# Designing a minibinder for serine/threonine protein phosphatase 1

The target is serine/threonine protein phosphatase 1 from Enterobacteriaceae.

Target sequence: MKQPAPVYQRIAGHQWRHIWLSGDIHGCLEQLRRKLWHCRFDPWRDLLISVGDVIDRGPQSLRCLQLLEQHWVRAVRGNHEQMAMDALAFQQMSLWLMNGGDWFIALADNQQKQAKTALEKCQHLPFILEVHSRTGKHVIAHADYPDDVYEWQKDVDLHQVLLRCTGNSGHYHLFFF

Starting binder sequence: MKRQKIEIANPDSPGEILEFDVVELEVAKISDELYFLRVLEESGERVIVFVTKKQLEAAIEKFNS

In silico complex, binder last:
């Protein structure tokens, strides 16, 4: 944790047709694919914002991690991304493996290289995203950060449809704005 | 102009095939294994579906046949 990390990043909401907010993905790419199909998501015009925790537990963590590199995705850093970065940087894997990081050791060598590269880029993920739209400013943060502004996030109000669902293990939320 | 159809597995109901009459087909690569297909149908509507590499290869093979 010696490298400086951005505290927040600002997004000009008017640049996008629709801005969709996703809850924890945890490697569940197939569920994400179905939600994007349902909302008619257009990666040429729409933005997907993730609240972090895109990896671990679920079966397709590497593929979910690779989504973070796309121009149509923004994310805040989650606990699981930080845990993975710390594990690789300090070669202390036990905490990560206890929390669903076993997918990494199951990867072939070339895929492990891809995962390491993508995880190193997570050091550039902000802890807070601010979305500026015609209706105001909306703040998105992962709940466990020290500068957590949870009270500010409960009223994320973009011009799009907002869906909030409480998920169980293996489920995630896709918020439509 | 060449009339073409593309077949894509329904993301909502695995095992069901969706079929589209294609005017224009665009592909956006996400990774080595993942792609978006953007299909312009004869109706003028656009359909966008998130596909695997295998699904893309199958769709392109039929589209060019």
């Amino acid at each position: 944790m010696k490298q400086p990390a951005p505290v927040y990043q600002r997004i000009a909401g008017h640049q996008w047709r629709h801005i969709w907010l996703s809850g924890d993905i945890h490697g569940c790419l197939e569920q994400l694919r179905r939600k994007l199909w349902h909302c008619r998501f257009d990666p040429w015009r729409d933005l997907l914002i993730s609240v972090g925790d895109v990896i671990d537990r679920g079966p397709q963590s590497l593929r979910c991690l690779q989504l973070l590199e796309q121009h149509w995705v923004r994310a805040v850093r989650g606990n699981h991304e930080q845990m993975a970065m710390d594990a690789l940087a300090f070669q202390q894997m036990s905490l990560w493996l206890m929390n669903g990081g076993d997918w990494f050791i199951a990867l072939a060598d070339n895929q492990q290289k891809q995962a390491k590269t993508a995880l190193e880029k997570c050091q550039h993920l902000p802890f807070i995203l601010e979305v500026h739209s015609r209706t105001g400013k909306h703040v998105i943060a992962h709940a466990d950060y020290p500068d957590d502004v949870y009270e500010w996030q409960k009223d994320v109000d973009l011009h799009q449809v907002l869906l909030r669902c409480t998920g169980n293990s293996g489920h995630y939320h896709l918020f439509f704005f | 102009m060449k009339r073409q159809k593309i077949e894509i597995a329904n993301p909502d109901s695995p095992g069901e095939i969706l079929e589209f009459d294609v005017v224009e087909l665009e592909v956006a690569k996400i990774s080595d294994e993942l792609y978006f297909l953007r299909v312009l149908e004869e109706s003028g509507e656009r359909v966008i579906v998130f596909v695997t590499k295998k699904q893309l290869e199958a769709a392109i093979e039929k589209f060019n046949s």

All structures and binding effects described here are computed, and would need experiments to confirm them.

## The edges of the binder's sheet

The first candidate puts asparagine in place of Arg46, on the binder's fourth strand, and ranks about level with the starting design, our baseline. The arginine only grazes the target's Arg40, and asparagine finds no lasting partner. Elsewhere, binder Leu34 loses contact with target Arg63, and binder Arg38 loses its salt bridge to target Asp42, at no evident cost. The baseline stays.

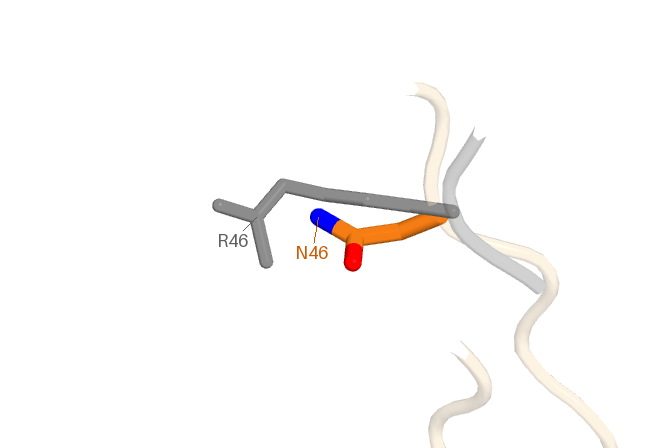
Asparagine (orange) in place of binder Arg46 (gray), with no target residue near enough to be drawn in the blue used for the target. Here and below, any dashes link polar atoms that lie close in one sampled model; a bond that most other predictions lack is treated as absent in the text.

Arginine in place of Lys29, on the binder's second strand, also leaves the ranking essentially unchanged and is not kept. The lysine just brushes target Gln70. The positive charge is preserved, but the new complex cannot be placed reliably, so arginine's contacts are uncertain.

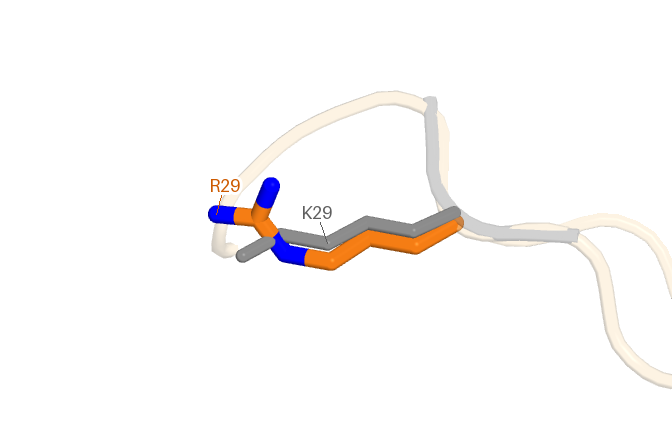
Arginine in place of binder Lys29, with no target residue close enough to show.

## Around the target's tryptophans

Glutamine in place of Phe36, on the binder's third strand, is computed to be unfavorable. The phenylalanine rests against the target's Pro43, Trp44 and Trp72. The variant has no dependable binding arrangement, plausibly because a polar amide is a poor substitute for an aromatic face among these rings.

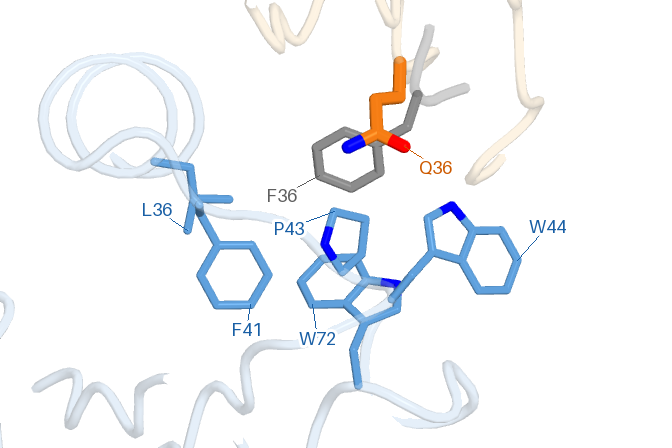
Glutamine in place of binder Phe36, beside target Leu36, Phe41, Pro43, Trp44 and Trp72.

With lysine in place of Pro11, in a binder loop, the design ranks lower. Proline lies against target Arg34 and Trp37, while the lysine variant's position is unresolved. Lysine may loosen the loop, and it would bring a positive charge near an arginine.

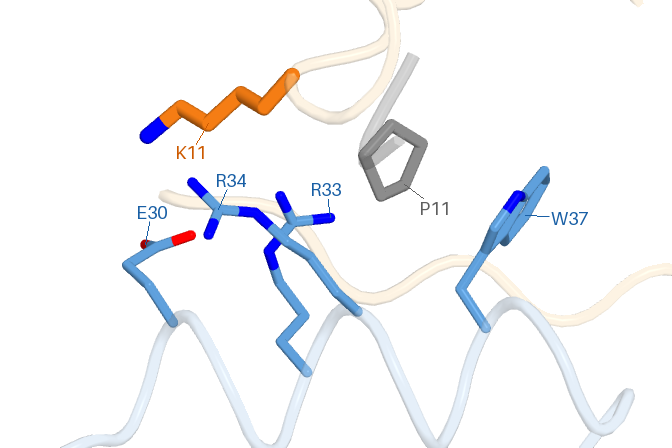
Lysine in place of binder Pro11, near target Glu30, Arg33, Arg34 and Trp37.

Aspartate in place of Phe36 ranks below the baseline too. The ring that meets target Pro43, Trp44 and Trp72 is gone, and no trustworthy complex emerges. A short, charged side chain would cover little of this nonpolar patch and be costly to bury there.

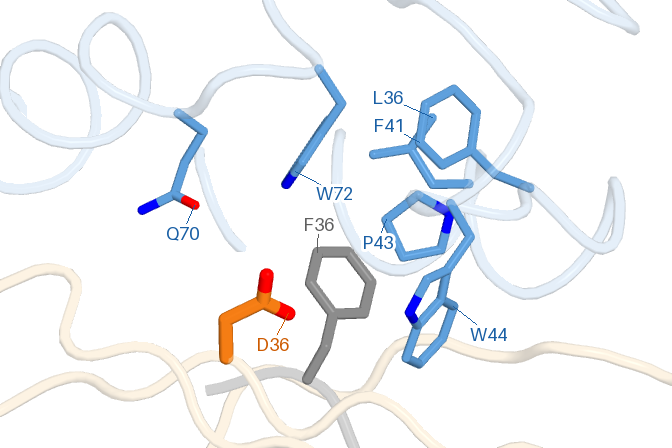
Aspartate in place of binder Phe36, among target Leu36, Phe41, Pro43, Trp44, Gln70 and Trp72.

Valine in place of Ile48, on the binder's fourth strand, is computed to be roughly neutral. It keeps isoleucine's contact with target Asp42 and also touches Pro43, while binder Phe50 now reaches target Leu67. Either branched, nonpolar side chain seems to serve, and the baseline retains isoleucine.

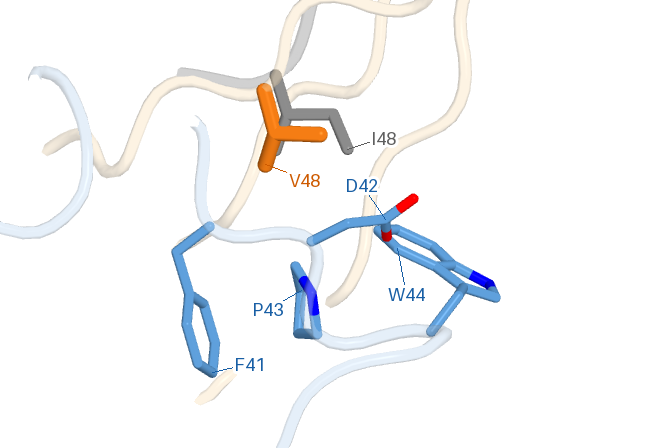
Valine in place of binder Ile48, next to target Phe41, Asp42, Pro43 and Trp44.

Back in the binder's loop, asparagine in place of Pro11 is computed to be unfavorable. Proline's fit against target Arg34 and Trp37 gives way to an uncertain arrangement. Asparagine is uncharged, so charge repulsion cannot be the whole explanation at this position.

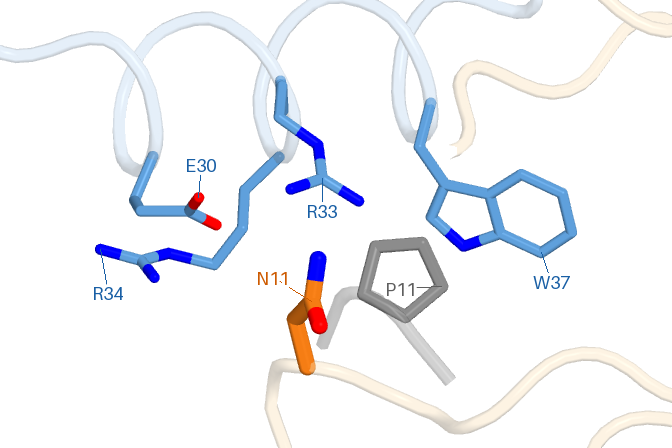
Asparagine in place of binder Pro11, overlaid on the baseline's pose near target Glu30, Arg33, Arg34 and Trp37.

Serine in place of Pro11 likewise lowers the ranking. The model again cannot settle how the proteins meet. Since even a small side chain fails to stand in for proline beside target Arg34 and Trp37, the missing ring looks a likelier cause than crowding.

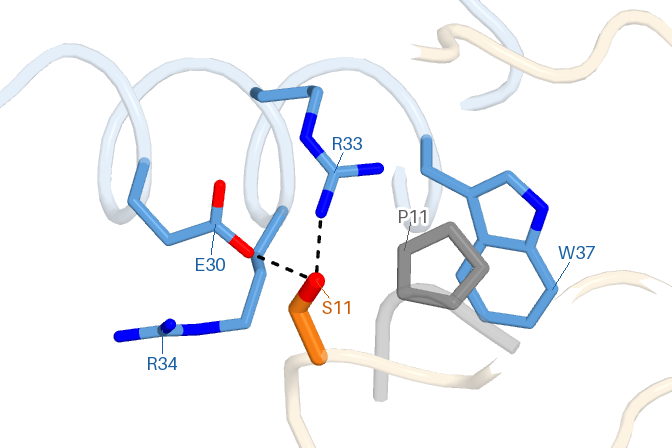
Serine in place of binder Pro11, with target Glu30, Arg33, Arg34 and Trp37.

The candidate with valine in place of Ala28, on the binder's second strand, ranks lower. Alanine's methyl group sits against target Trp44. Valine's branches may be too bulky for that space, though without a reliable model of the complex this remains an inference.

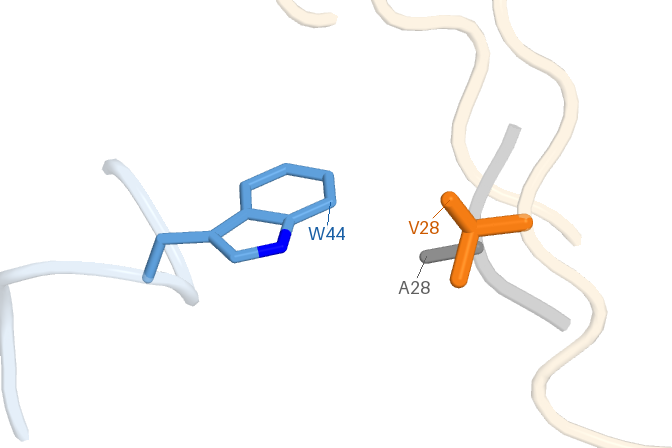
Valine in place of binder Ala28, facing target Trp44.

Methionine in place of Phe36 is computed to be unfavorable. It is nonpolar, yet it yields no convincing counterpart to phenylalanine's fit against target Pro43, Trp44 and Trp72. Taken with glutamine and aspartate, this suggests that the patch favors a flat, rigid ring and that greasiness alone is insufficient.

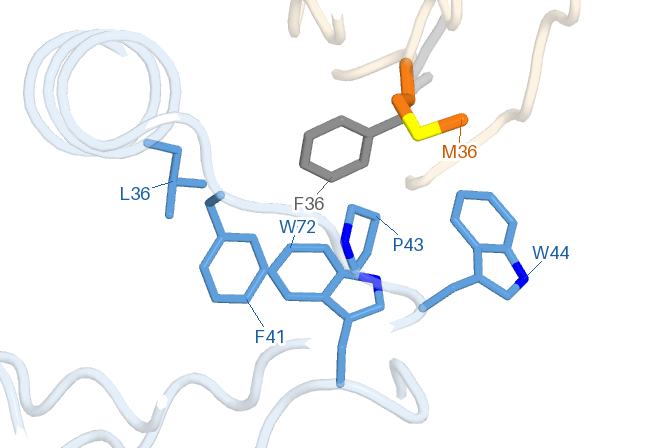
Methionine in place of binder Phe36, beside target Leu36, Phe41, Pro43, Trp44 and Trp72.

Aspartate in place of Glu26, on the binder's second strand, makes little difference to the ranking. Glutamate only skims target Trp44, whereas the shorter acid settles against it. The closer contact brings no clear predicted benefit, and the replacement is not carried forward.

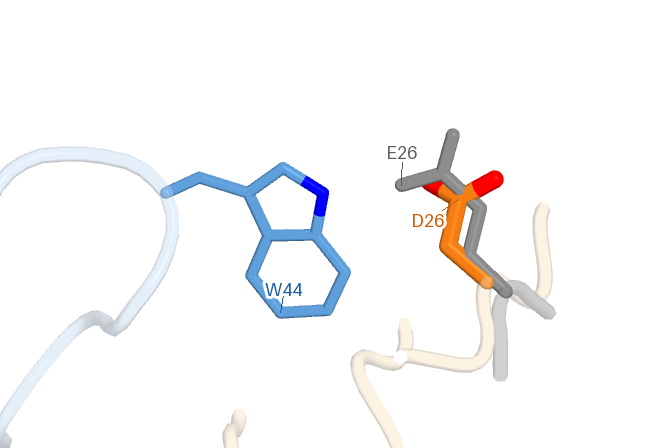
Aspartate in place of binder Glu26, alongside target Trp44.

With lysine in place of Arg38, on the binder's third strand, the ranking holds about steady. Both residues lean on target Trp44, but only arginine forms a salt bridge with Asp42. That ion pair appears dispensable, although the baseline keeps its arginine.

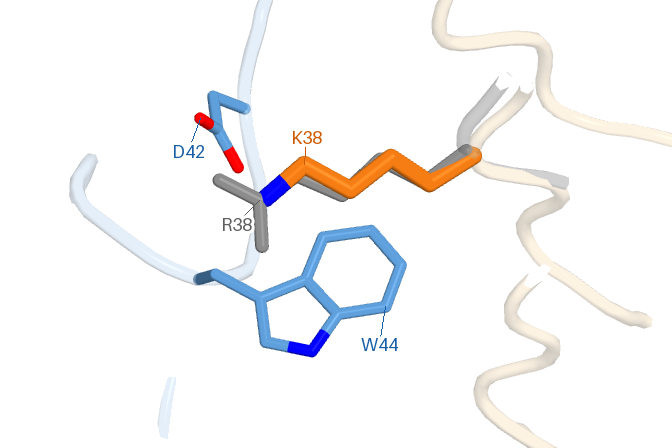
Lysine in place of binder Arg38, near target Asp42 and Trp44.

Glycine in place of Pro11 ranks lower. It leaves no side chain to meet target Arg34 and Trp37, and the binder's placement becomes doubtful. All the replacements tried here remove a ring that both stiffens the loop and offers a compact nonpolar surface, which may explain their shared outcome.

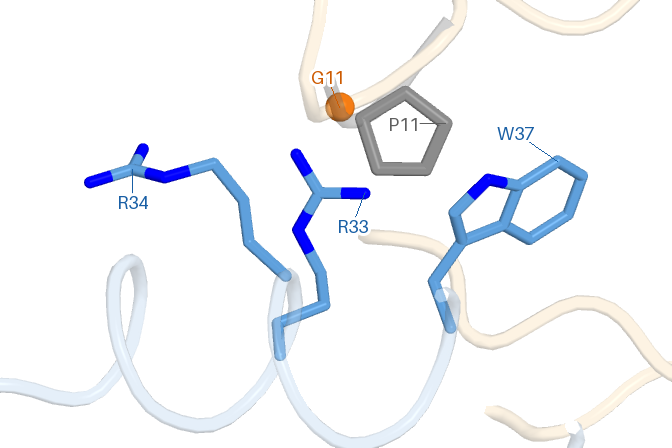
Glycine in place of binder Pro11, by target Arg33, Arg34 and Trp37.

## The helical face around target Arg33 and Arg63

Proline in place of Phe50, on the binder's fourth strand, ranks far higher and becomes the baseline. Phenylalanine touches target Leu29, Arg33 and Leu36. Proline gives up Leu29, keeps Arg33 and Leu36, and adds Trp37. The backbone hydrogen bond to Arg33 survives, which is possible because proline lacks an amide hydrogen but still has a carbonyl oxygen.

Other contacts shift too. Binder Asp32 gains a salt bridge with target Arg63, binder Glu33 hydrogen-bonds to target Gln60, and binder Leu34 moves from target Arg63 to Arg33. A backbone hydrogen bond between binder Ile30 and target Gln70 is lost. The smaller, more rigid residue may let the sheet seat better against the target's helices, so the predicted gain need not come from proline's own contacts alone.

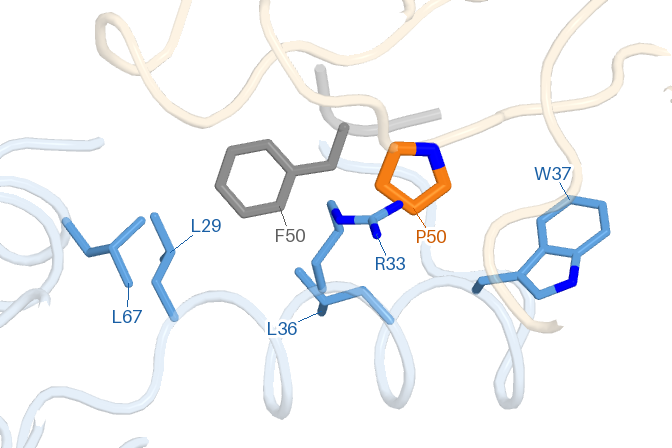
Proline in place of binder Phe50, among target Leu29, Arg33, Leu36, Trp37 and Leu67.

Aspartate in place of Leu34, on the binder's third strand, is computed to be favorable and joins Pro50 in a new baseline. Like leucine, it contacts target Leu29 and Arg33, but it also forms salt bridges with Arg33 and Arg63. A carboxylate between these positive side chains is a likely source of the gain.

Meanwhile, binder Asp32 gives up its own bridge to Arg63. In the binder's loop, Asn10 hydrogen-bonds to target Trp37, and Asp12 shifts its side-chain packing from target His38 to Trp37. Binder Ala28 picks up target Pro43, while binder Ile30 stops resting against target Gln70.

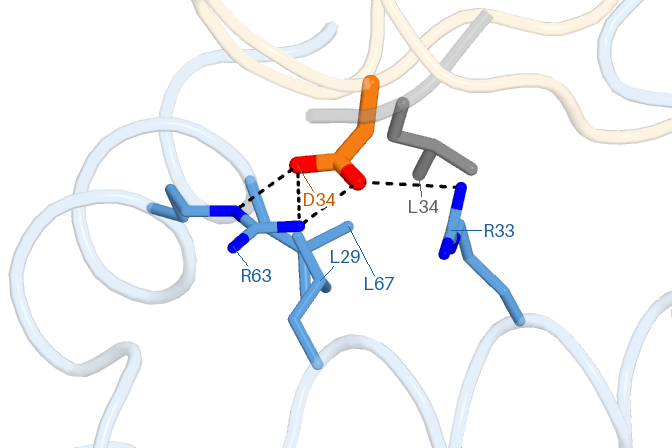
Aspartate in place of binder Leu34, with target Leu29, Arg33, Arg63 and Leu67.

## The second strand, beside target Gln70 and Trp44

Histidine in place of Lys29 ranks about the same as the baseline and is not adopted. In this background the binder's lysine lies against target Gln70, and histidine does likewise. The contact seems to depend little on side-chain shape or a full positive charge.

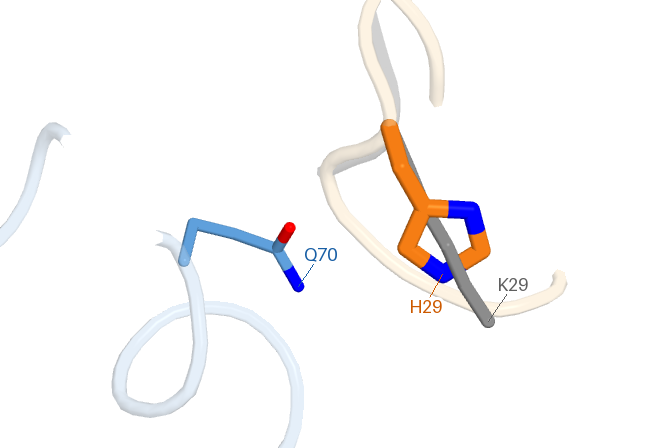
Histidine in place of binder Lys29, next to target Gln70.

Aspartate in place of Glu26, now alongside Pro50 and Asp34, is computed to be about neutral. Either acid rests against target Trp44. Binder Asp12 trades its packing on target Trp37 for His38, and binder Asn10 loses its hydrogen bond to Trp37, suggesting that these loop contacts can vary at little predicted cost. Glu26 stays.

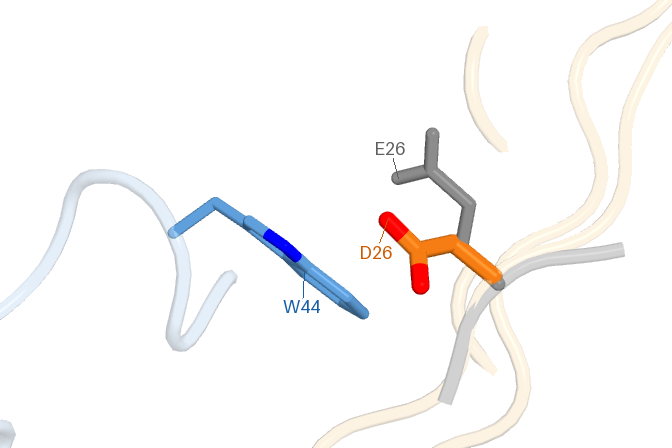
Aspartate in place of binder Glu26 in the updated baseline, beside target Trp44.

## What the predictions favor

The best design carries proline in place of Phe50 and aspartate in place of Leu34. It ranks far higher than the starting design, and its interface is predicted with confidence.

Final binder sequence: MKRQKIEIANPDSPGEILEFDVVELEVAKISDEDYFLRVLEESGERVIVPVTKKQLEAAIEKFNS

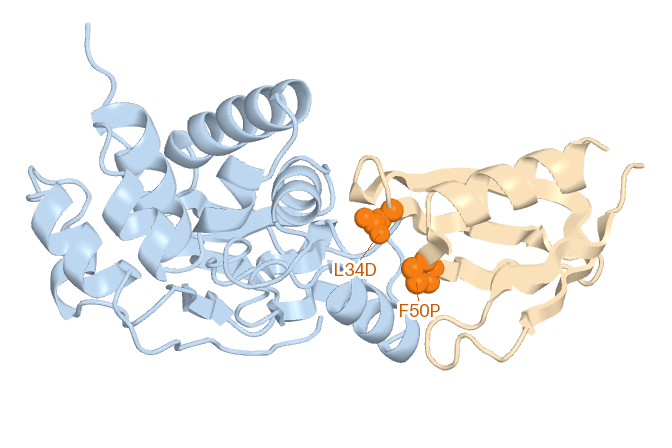
The whole final complex, with the target in pale blue, the binder in pale orange and the changed side chains as orange spheres.

The predictions favor a binder that fits closely around the target's tryptophans and brings negative charge to its arginines. Binder position 50 does best with compact proline against target Arg33 and Trp37. With that proline present, position 34 prefers aspartate, which bridges target Arg33 and Arg63.

Pro11 is favored beside target Trp37, aromatic Phe36 against target Leu36, Phe41, Pro43 and Trp72, and small Ala28 against target Pro43 and Trp44. In the final model, binder Leu18, Val47 and Val49 also cover Trp37, Ile30 touches target Leu29, Leu67 and Trp72, and Asp32 hydrogen-bonds to target Gln66 and Gln114, though none of these binder positions is varied here.

Binder positions 26, 29, 38, 46 and 48 tolerate the mostly conservative replacements tried, without a clear gain. The computed results argue against more flexible residues at position 11, added branching at position 28, and polar or flexible nonaromatic side chains at position 36.